The starting design was a nanobody (VHH) that sat against a largely helical face of an acyl carrier protein from Pseudomonadota, touching it with all three CDRs. Every structure and binding effect described here was computed rather than measured.

Target sequence: MSLTYENLRDFLVEELALDGEEITADTLLFSSGLVDSFALVTLMTYIENEGGVTIAPTDVKLENFDSISRILAYLESAA

Starting nanobody: QVQLVESGGGMVQPGGSLRLSCAASGFTSLFYLMSWVRRAPGKGPEWVSTIIWFIDDASYAESVEGRFTISRDNAKNTLYLQMNSLKPEDTALYYCAKGVYRRGRLYFDYWGQGTQVTVSS

The two are predicted to dock like this:
């Protein structure tokens, strides 16, 4: 299973209740306050399951996860 | 299979302290929420506290804030609840539960059997 901008955006909208019209690939998710720490757990679980990866907790930082583009770059480098 | 086993309950006088434990097993990911939920006699479940396991970040119900501390030990896969300054209204069956957060709500998909805490003089 591969993650895309579209399925990550759709997940953020549907499961985490974000406004799809406000989201781009570079929209900051956590540092902006759009996604809280409980939602972070849900997002990490989604990425592991749908991306077929295991994320080390030490990799969970803004550089890697604070936007859809960063998440996709992280997944490509972890592949 | 996820399994949760609570222990550490007992009878204590008002103002006393207890520490509850929840031994956890069967988790395949490090990304989960663990909670304490209590059920007083004749009442429904009341959320007490939640910890985000991988970042060790905690939240509390207003009724217990300042008196209760949730914590965890990664090496032992064990969740704790330190209860200080106990009051008779804290009397309840205390459960540990694994949380799932969806659409702004916290749900619990796995529960322990509970451990009884009784606060009376």
């Amino acid at each position: 299973m591969s993650l895309t901008y579209e399925n990550l955006r759709d997940f953020l909208v549907e499961e985490l209740a974000l406004d799809g019209e406000e989201i781009t690939a570079d929209t900051l998710l956590f540092s902006s306050g759009l996604v809280d720490s409980f939602a972070l757990v849900t997002l990490m679980t989604y990425i592991e399951n749908e991306g077929g990866v295991t994320i080390a907790p030490t990799d969970v930082k803004l550089e890697n996860f604070d936007s859809i583009s960063r998440i996709l770059a992280y997944l490509e480098s972890a592949a | 299979q996820v399994q949760l086993v609570e222990s550490g309950g007992g009878m204590v006088q008002p103002g006393g302290s207890l520490r509850l434990s929840c031994a956890a097993s069967g988790f395949t990911s490090l990304f989960y929420l663990m909670s304490w939920v209590r059920r007083a006699p004749g009442k429904g479940p009341e959320w007490v506290s939640t910890i985000i396991w991988f970042i060790d970040d905690a939240s509390y119900a207003e009724s217990v804030e300042g008196r209760f501390t949730i914590s965890r030990d990664n090496a032992k896969n064990t969740l704790y609840l330190q209860m200080n300054s106990l009051k008779p209204e804290d009397t309840a069956l205390y459960y540990c539960a694994k949380g799932v957060y969806r659409r702004g709500r916290l749900y619990f998909d796995y529960w322990g059997q509970g451990t009884q805490v009784t606060v009376s003089s």

Numbering runs sequentially along each chain, without an antibody scheme. In CDR1, binder F31 lay among target M44, E48, I55, P57 and V60. Binder S29 hydrogen-bonded to target E48, binder L30 leaned on target P57, and binder L33 met target F38 and V41. In CDR2, binder T50 and I52 flanked target F38, the latter also reaching target S37, while binder F54 covered target L40, P57 and V60. In CDR3, binder Y101 rested on target F38 and A39 and made a backbone hydrogen bond to target T42. Binder R102 formed a salt bridge with target E15, and binder R103 hydrogen-bonded to the backbone of target E14 and E15.

Each step was built on and compared with the reference, the best design up to that point, which at first was the starting nanobody.

In terms of predicted binding, D57Y/Y101H made the binder far inferior to the reference. The variant could not be placed on the target with confidence. Binder D57 had only grazed target S37, whereas binder Y101 had lain across target F38 and A39. The smaller, more polar histidine was therefore the likelier cause, although the step did not separate the substitutions.

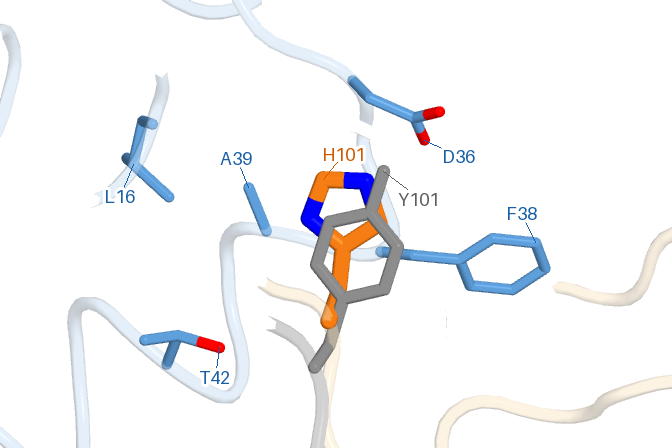
Binder Y101H beside target L16, D36, F38, A39 and T42, with the old side chain in gray, the new one in orange and target residues in blue. Here and below, any dashes link polar atoms that lie close in one sampled model; the discussion ignores those that don't recur across predictions.

The G104K variant was a keeper, predicted to bind far better, and it became the reference. Neither glycine nor lysine held a steady contact with the target, but binder Y101 now rested against target D36 and binder R103 against target A17. Replacing a flexible glycine may have steadied CDR3, and an added positive charge may have suited this acidic target.

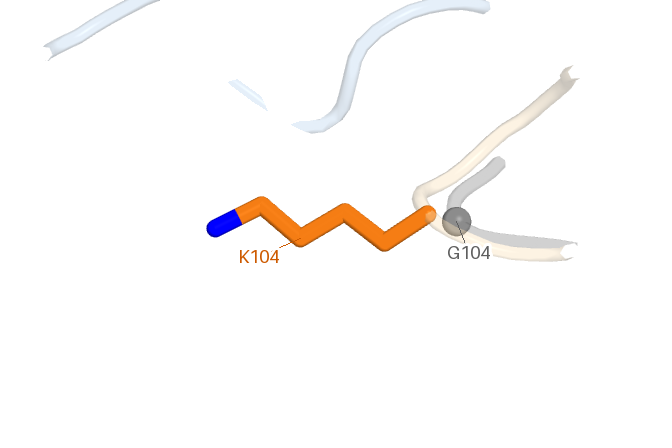
Binder G104K, with no target residue close enough to be drawn.

D57F/R102Y was classed as affinity-reducing in the predictions and was set aside. Both aromatic rings made fuller contact than the residues they replaced, binder F57 with target S37 and binder Y102 with target E15. However, binder F54 left target P57, and binder Y101 lost a hydrogen bond to target D36. Binder R102 had only brushed target E15 in this reference, but its charge may still have helped.

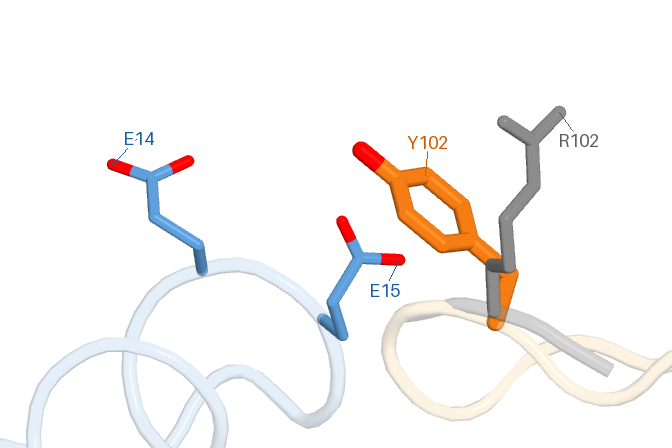
Binder R102Y beside target E14 and E15.

For F31L/R103Y, the computed verdict was strongly destabilizing for binding. No reliable bound arrangement emerged. The step removed both the ring that lay among target M44, E48, I55 and V60 and the arginine that had hydrogen-bonded along the target backbone from V13 to E15. Either loss could have been responsible.

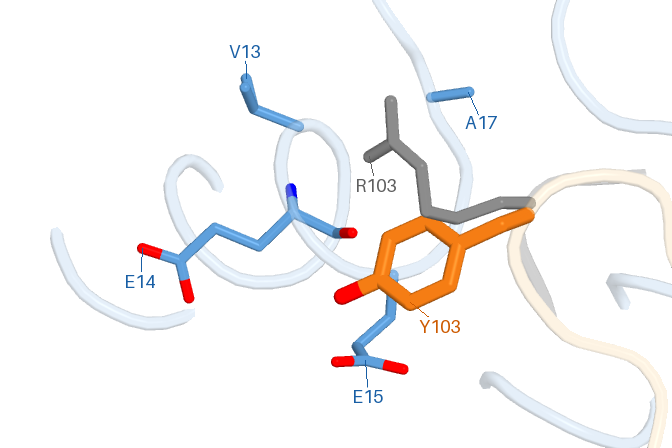
Binder R103Y near target V13, E14, E15 and A17, with the variant laid onto the earlier design's pose.

Predicted affinity after L30Y stood about level with that of the reference, which was retained. Tyrosine leaned on target P57 as leucine had. The proline apparently offered a small surface that either side chain could cover, leaving the larger ring little to add.

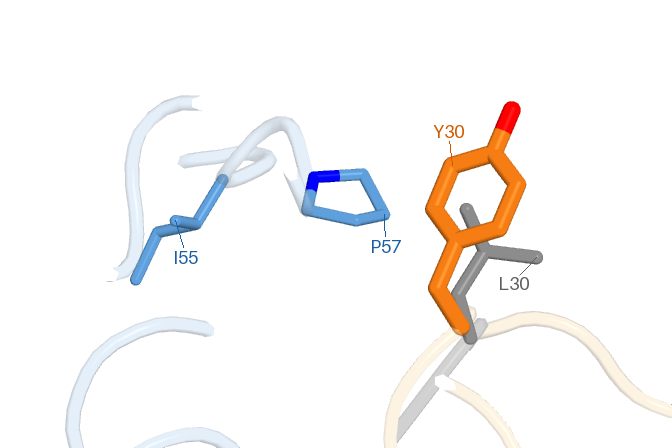
Binder L30Y beside target I55 and P57.

As modelled, L33I made the binder inferior to the reference. Isoleucine still met target F38 and V41, and binder D57 gained a hydrogen bond to target S37, but binder Y101 and R103 no longer rested on target D36 and A17, respectively. Branching closer to the backbone may have altered the fit against the target helix, though the contacts alone did not settle the cause.

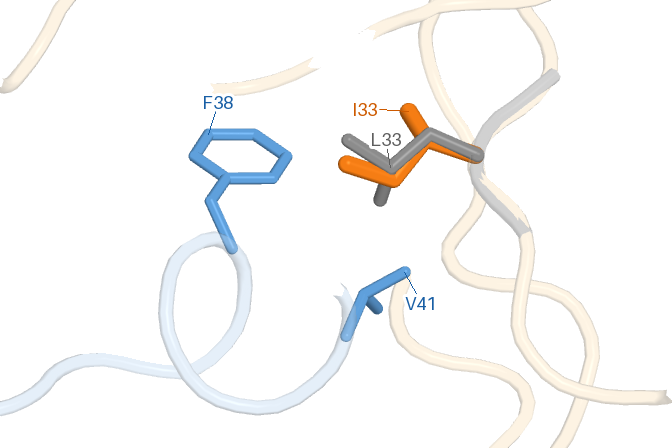
Binder L33I beside target F38 and V41.

The I52V/D57T variant brought no clear predicted gain or loss and was not carried forward. Valine preserved the contacts with target S37 and F38, and threonine only skimmed target S37, as aspartate had. Binder F31 picked up target P57, while CDR3 gave up its contacts with target D36 and A17, changes that may have offset one another.

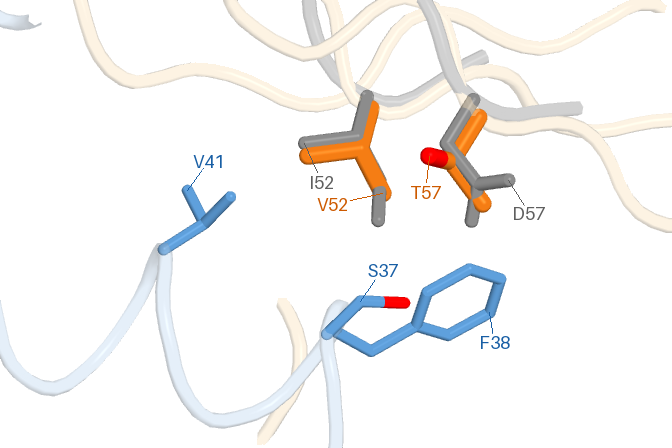
Binder I52V/D57T beside target S37, F38 and V41.

The predictions classed T50I/R103D as strongly affinity-reducing. Binder I50 stayed against target F38, but binder D103 lost the arginine's hydrogen bonds to the target backbone and brought a negative charge close to target E15. Binder F54 also shifted from target P57 toward V41 and M44. Charge repulsion and the lost bonds offered the simplest explanation, although a share for T50I could not be excluded.

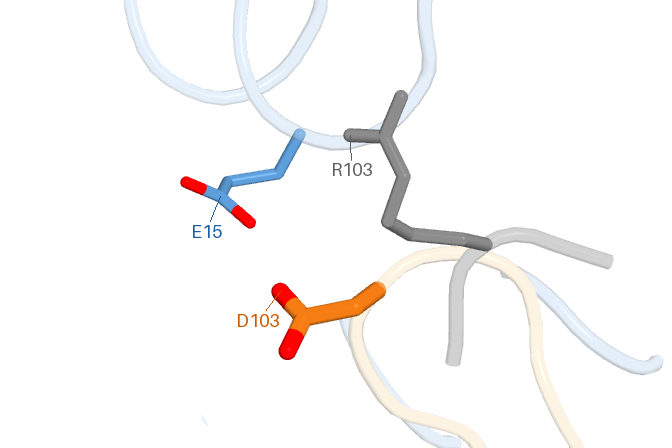
Binder R103D near target E15, with the old binder laid onto the new pose.

The modelled verdict on L30W/F54M was destabilizing for binding. Tryptophan kept the contact with target P57, while methionine reached target P57 and V60 but no longer L40. Farther away, binder R103 lost its hold on target V13 and A17. A flexible methionine may have covered this hydrophobic patch less well than a flat ring, or the bulky tryptophan may have nudged the binder.

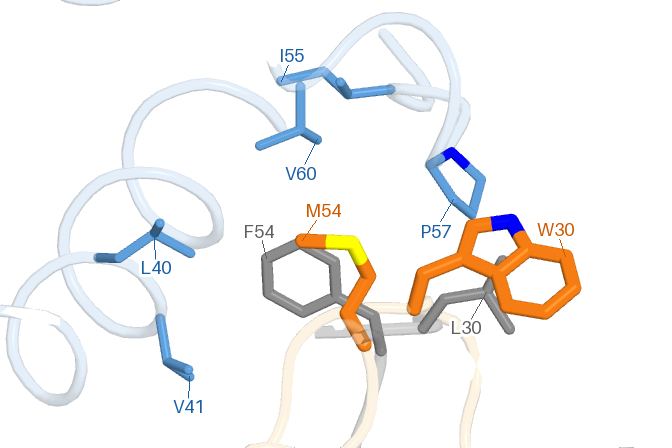
Binder L30W/F54M beside target L40, V41, I55, P57 and V60.

Expected affinity after Y101L fell far below that of the reference. The tyrosine had spread over target D36, F38 and A39 and hydrogen-bonded to D36, and with leucine no dependable placement was found. Because this substitution came alone, it suggested that hydrophobicity was not enough here and that the site favored tyrosine's broad ring, perhaps with its hydroxyl.

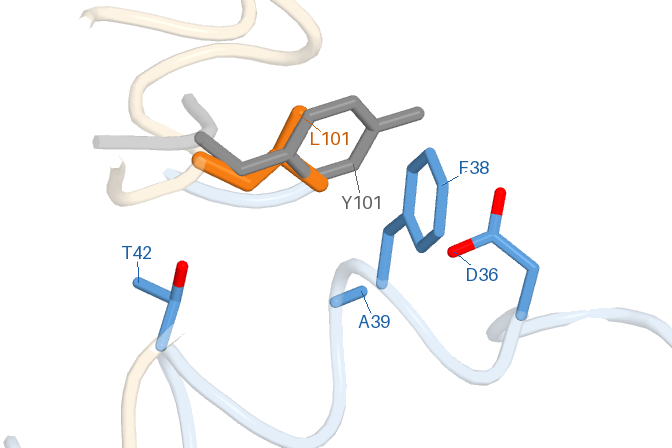
Binder Y101L beside target D36, F38, A39 and T42.

For predicted binding, S59E/Y101L left the binder far inferior to the reference. The bound position was again uncertain. Binder S59 had made only glancing contact with target F38, and Y101L had already caused a large loss by itself. The glutamate evidently did not rescue it, but its own effect remained unknown.

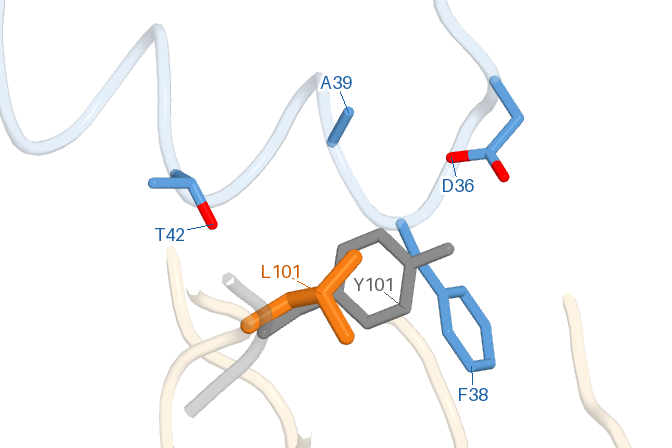
Binder Y101L, from the S59E/Y101L variant, beside target D36, F38, A39 and T42.

The Y32H/S59D variant was predicted to bind about as well as the reference, which stayed in place. Before and after, binder position 32 only just reached target V41, and binder position 59 only just reached target F38. Such marginal contacts probably explained the tolerance. A new backbone hydrogen bond from binder F31 to target T45 brought no evident benefit.

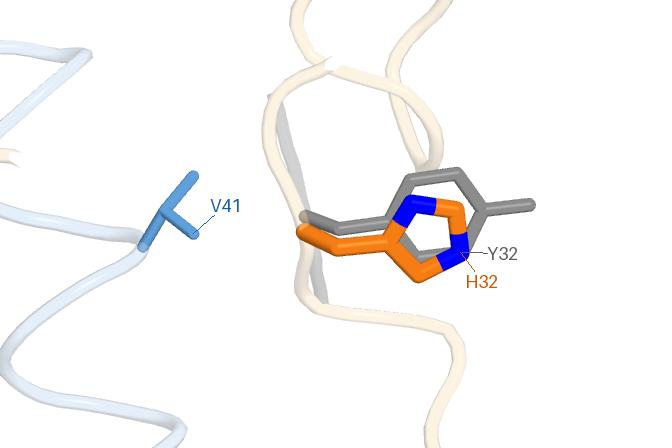
Binder Y32H beside target V41.

L30Q was classed as affinity-neutral by the calculation, and the reference was unchanged. Glutamine lay against target P57 as leucine had, and binder F31 also came into contact with that proline. The methylene groups of glutamine presumably supplied enough surface, so the position did not seem to require a wholly hydrophobic side chain.

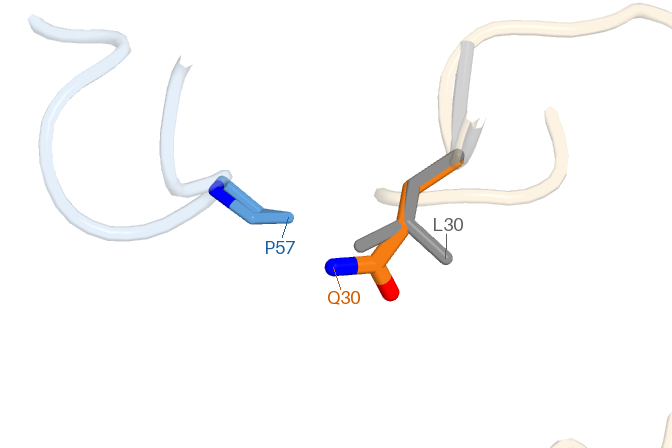
Binder L30Q beside target P57.

For F54Y, the predicted verdict was neutral for binding, and the substitution was not adopted. Tyrosine kept target P57 and V60 but let go of L40. Binder F31 gained a backbone hydrogen bond to target T45, and binder Y101 no longer pressed on target D36. Contact with target L40 thus appeared dispensable, making it an unlikely sole explanation for the earlier L30W/F54M result.

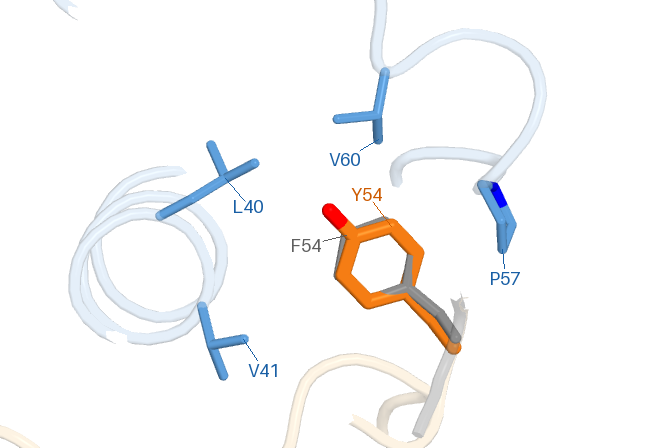
Binder F54Y beside target L40, V41, P57 and V60.

Computed affinity after L30Q/I52V stood above that of the reference, and the pair joined G104K in the new reference. Glutamine still met target P57, and valine still met target S37 and F38. Binder F31 gained target P57 and binder D57 hydrogen-bonded to target S37, while CDR3 eased away from target D36 and A17. L30Q alone had been neutral, as had I52V alongside D57T. The smaller valine may have let the retained aspartate approach the serine, but no variant isolated that effect.

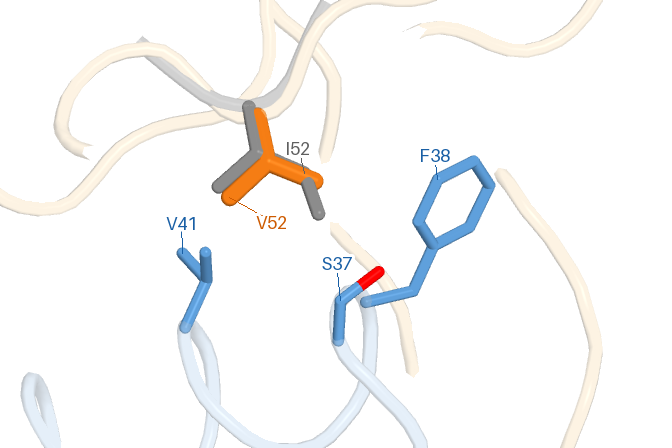
Binder I52V beside target S37, F38 and V41.

In modelled binding, V52W made the binder far inferior to this reference. No convincing complex was obtained. Valine, like isoleucine before it, had fitted against target S37 and F38 in the middle of the interface. An indole there was probably too large to let the surrounding binder residues close onto the helix.

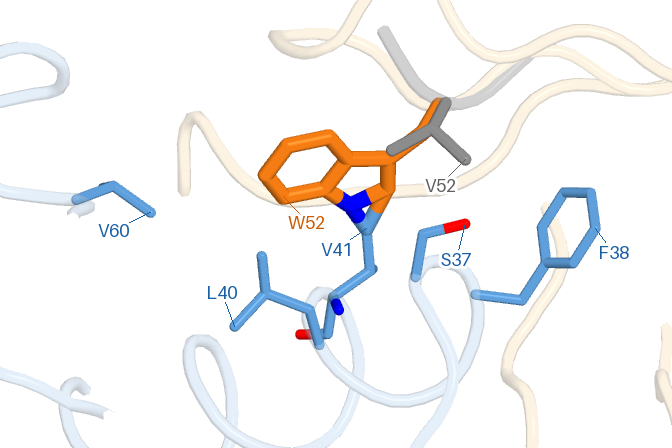
Binder V52W beside target S37, F38, L40, V41 and V60.

The L33D/Y101M variant was dropped, with far worse binding predicted. It could not be positioned reliably. Aspartate put a charge where leucine had met the nonpolar target F38 and V41, and methionine removed the ring that had covered target F38 and A39. Both plausibly disturbed the enclosure of that phenylalanine, in unknown proportions.

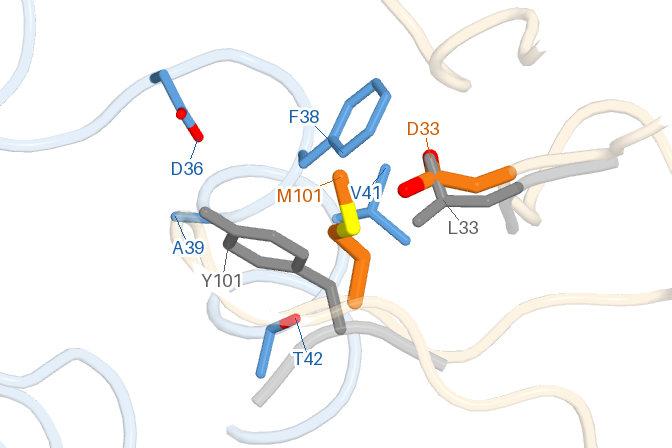
Binder L33D/Y101M near target D36, F38, A39, V41 and T42, with the variant laid onto the earlier design's pose.

F31W/Y101Q was classed as strongly reducing predicted affinity. Tryptophan kept the neighbors of binder F31, added target V41 and hydrogen-bonded to target E48. Glutamine kept target F38 and T42 and bonded to target D36, but lost A39. Elsewhere, binder Q30, V100 and L106 gained contacts, while binder S29 lost its bond to target E48 and binder F54 left target P57. These exchanges did not explain so large a drop, although it matched every other variant lacking binder Y101.

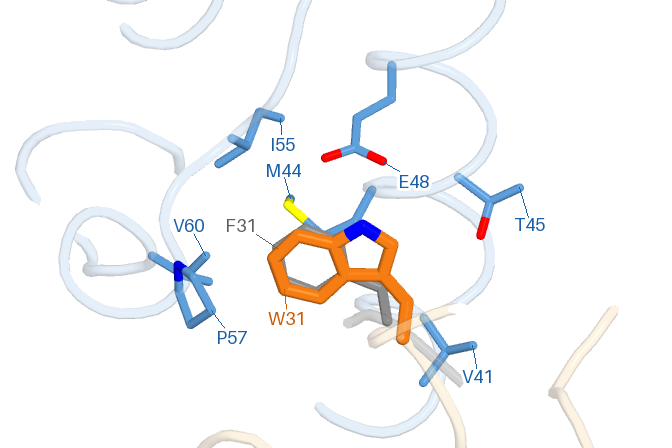
Binder F31W beside target V41, M44, T45, E48, I55, P57 and V60.

The computed verdict on M34L/G99A was stabilizing for binding, and the variant became the reference. Neither position touched the target steadily before or after, but binder L106 came to rest on target F38. The effect was presumably indirect: alanine may have stiffened the base of CDR3, or leucine may have adjusted the packing beneath CDR1. Neither could be credited alone.

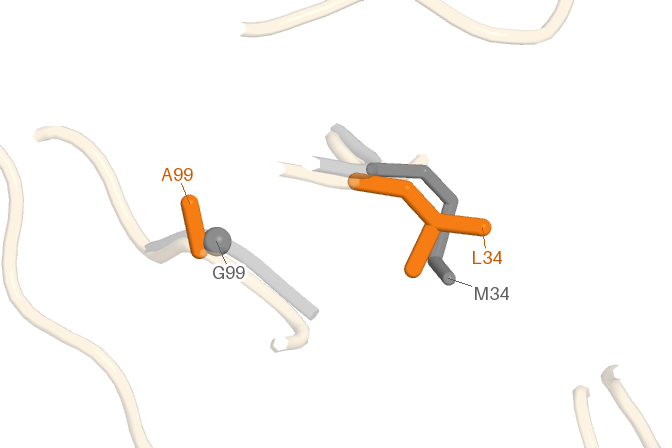
Binder M34L/G99A, with no target residue close enough to be drawn.

The best design overall carried L30Q/M34L/I52V/G99A/G104K. It was predicted to bind far better than the starting nanobody, with a confidently modelled interface.

Final nanobody: QVQLVESGGGMVQPGGSLRLSCAASGFTSQFYLLSWVRRAPGKGPEWVSTIVWFIDDASYAESVEGRFTISRDNAKNTLYLQMNSLKPEDTALYYCAKAVYRRKRLYFDYWGQGTQVTVSS

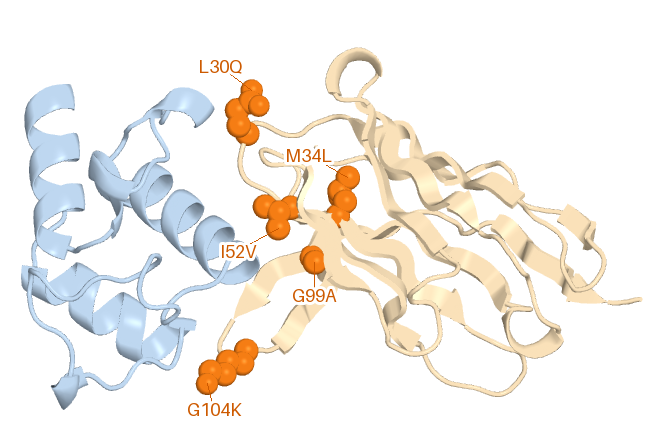
The whole final complex, with the target in pale blue, the binder in pale orange and the side chains that differ from the start as orange spheres.

Taken together, the predictions favored a binder that surrounded target F38, as binder L33, T50, V52, S59, Y101 and L106 did in the final design. Tyrosine at binder position 101 was the clearest preference, since every variant with histidine, leucine, methionine or glutamine there fared far worse, though only leucine was tried alone. Binder position 33 favored leucine even over isoleucine, and position 52 suited a compact aliphatic side chain.

On the hydrophobic patch around target M44, I55, P57 and V60, the favored designs kept aromatic rings, with phenylalanine at binder position 31 and phenylalanine or tyrosine at 54. Near target E14 and E15 they kept arginines at binder positions 102 and 103, although the evidence for needing these rings and charges came from paired substitutions. Binder positions 30, 32 and 59 were more tolerant. Away from direct contact, the predictions favored lysine over glycine at binder position 104, and alanine at 99 together with leucine at 34. They disfavored variants that removed binder Y101, put great bulk at binder position 52, or set an acidic side chain against target E15 or into the nonpolar contact with target F38 and V41.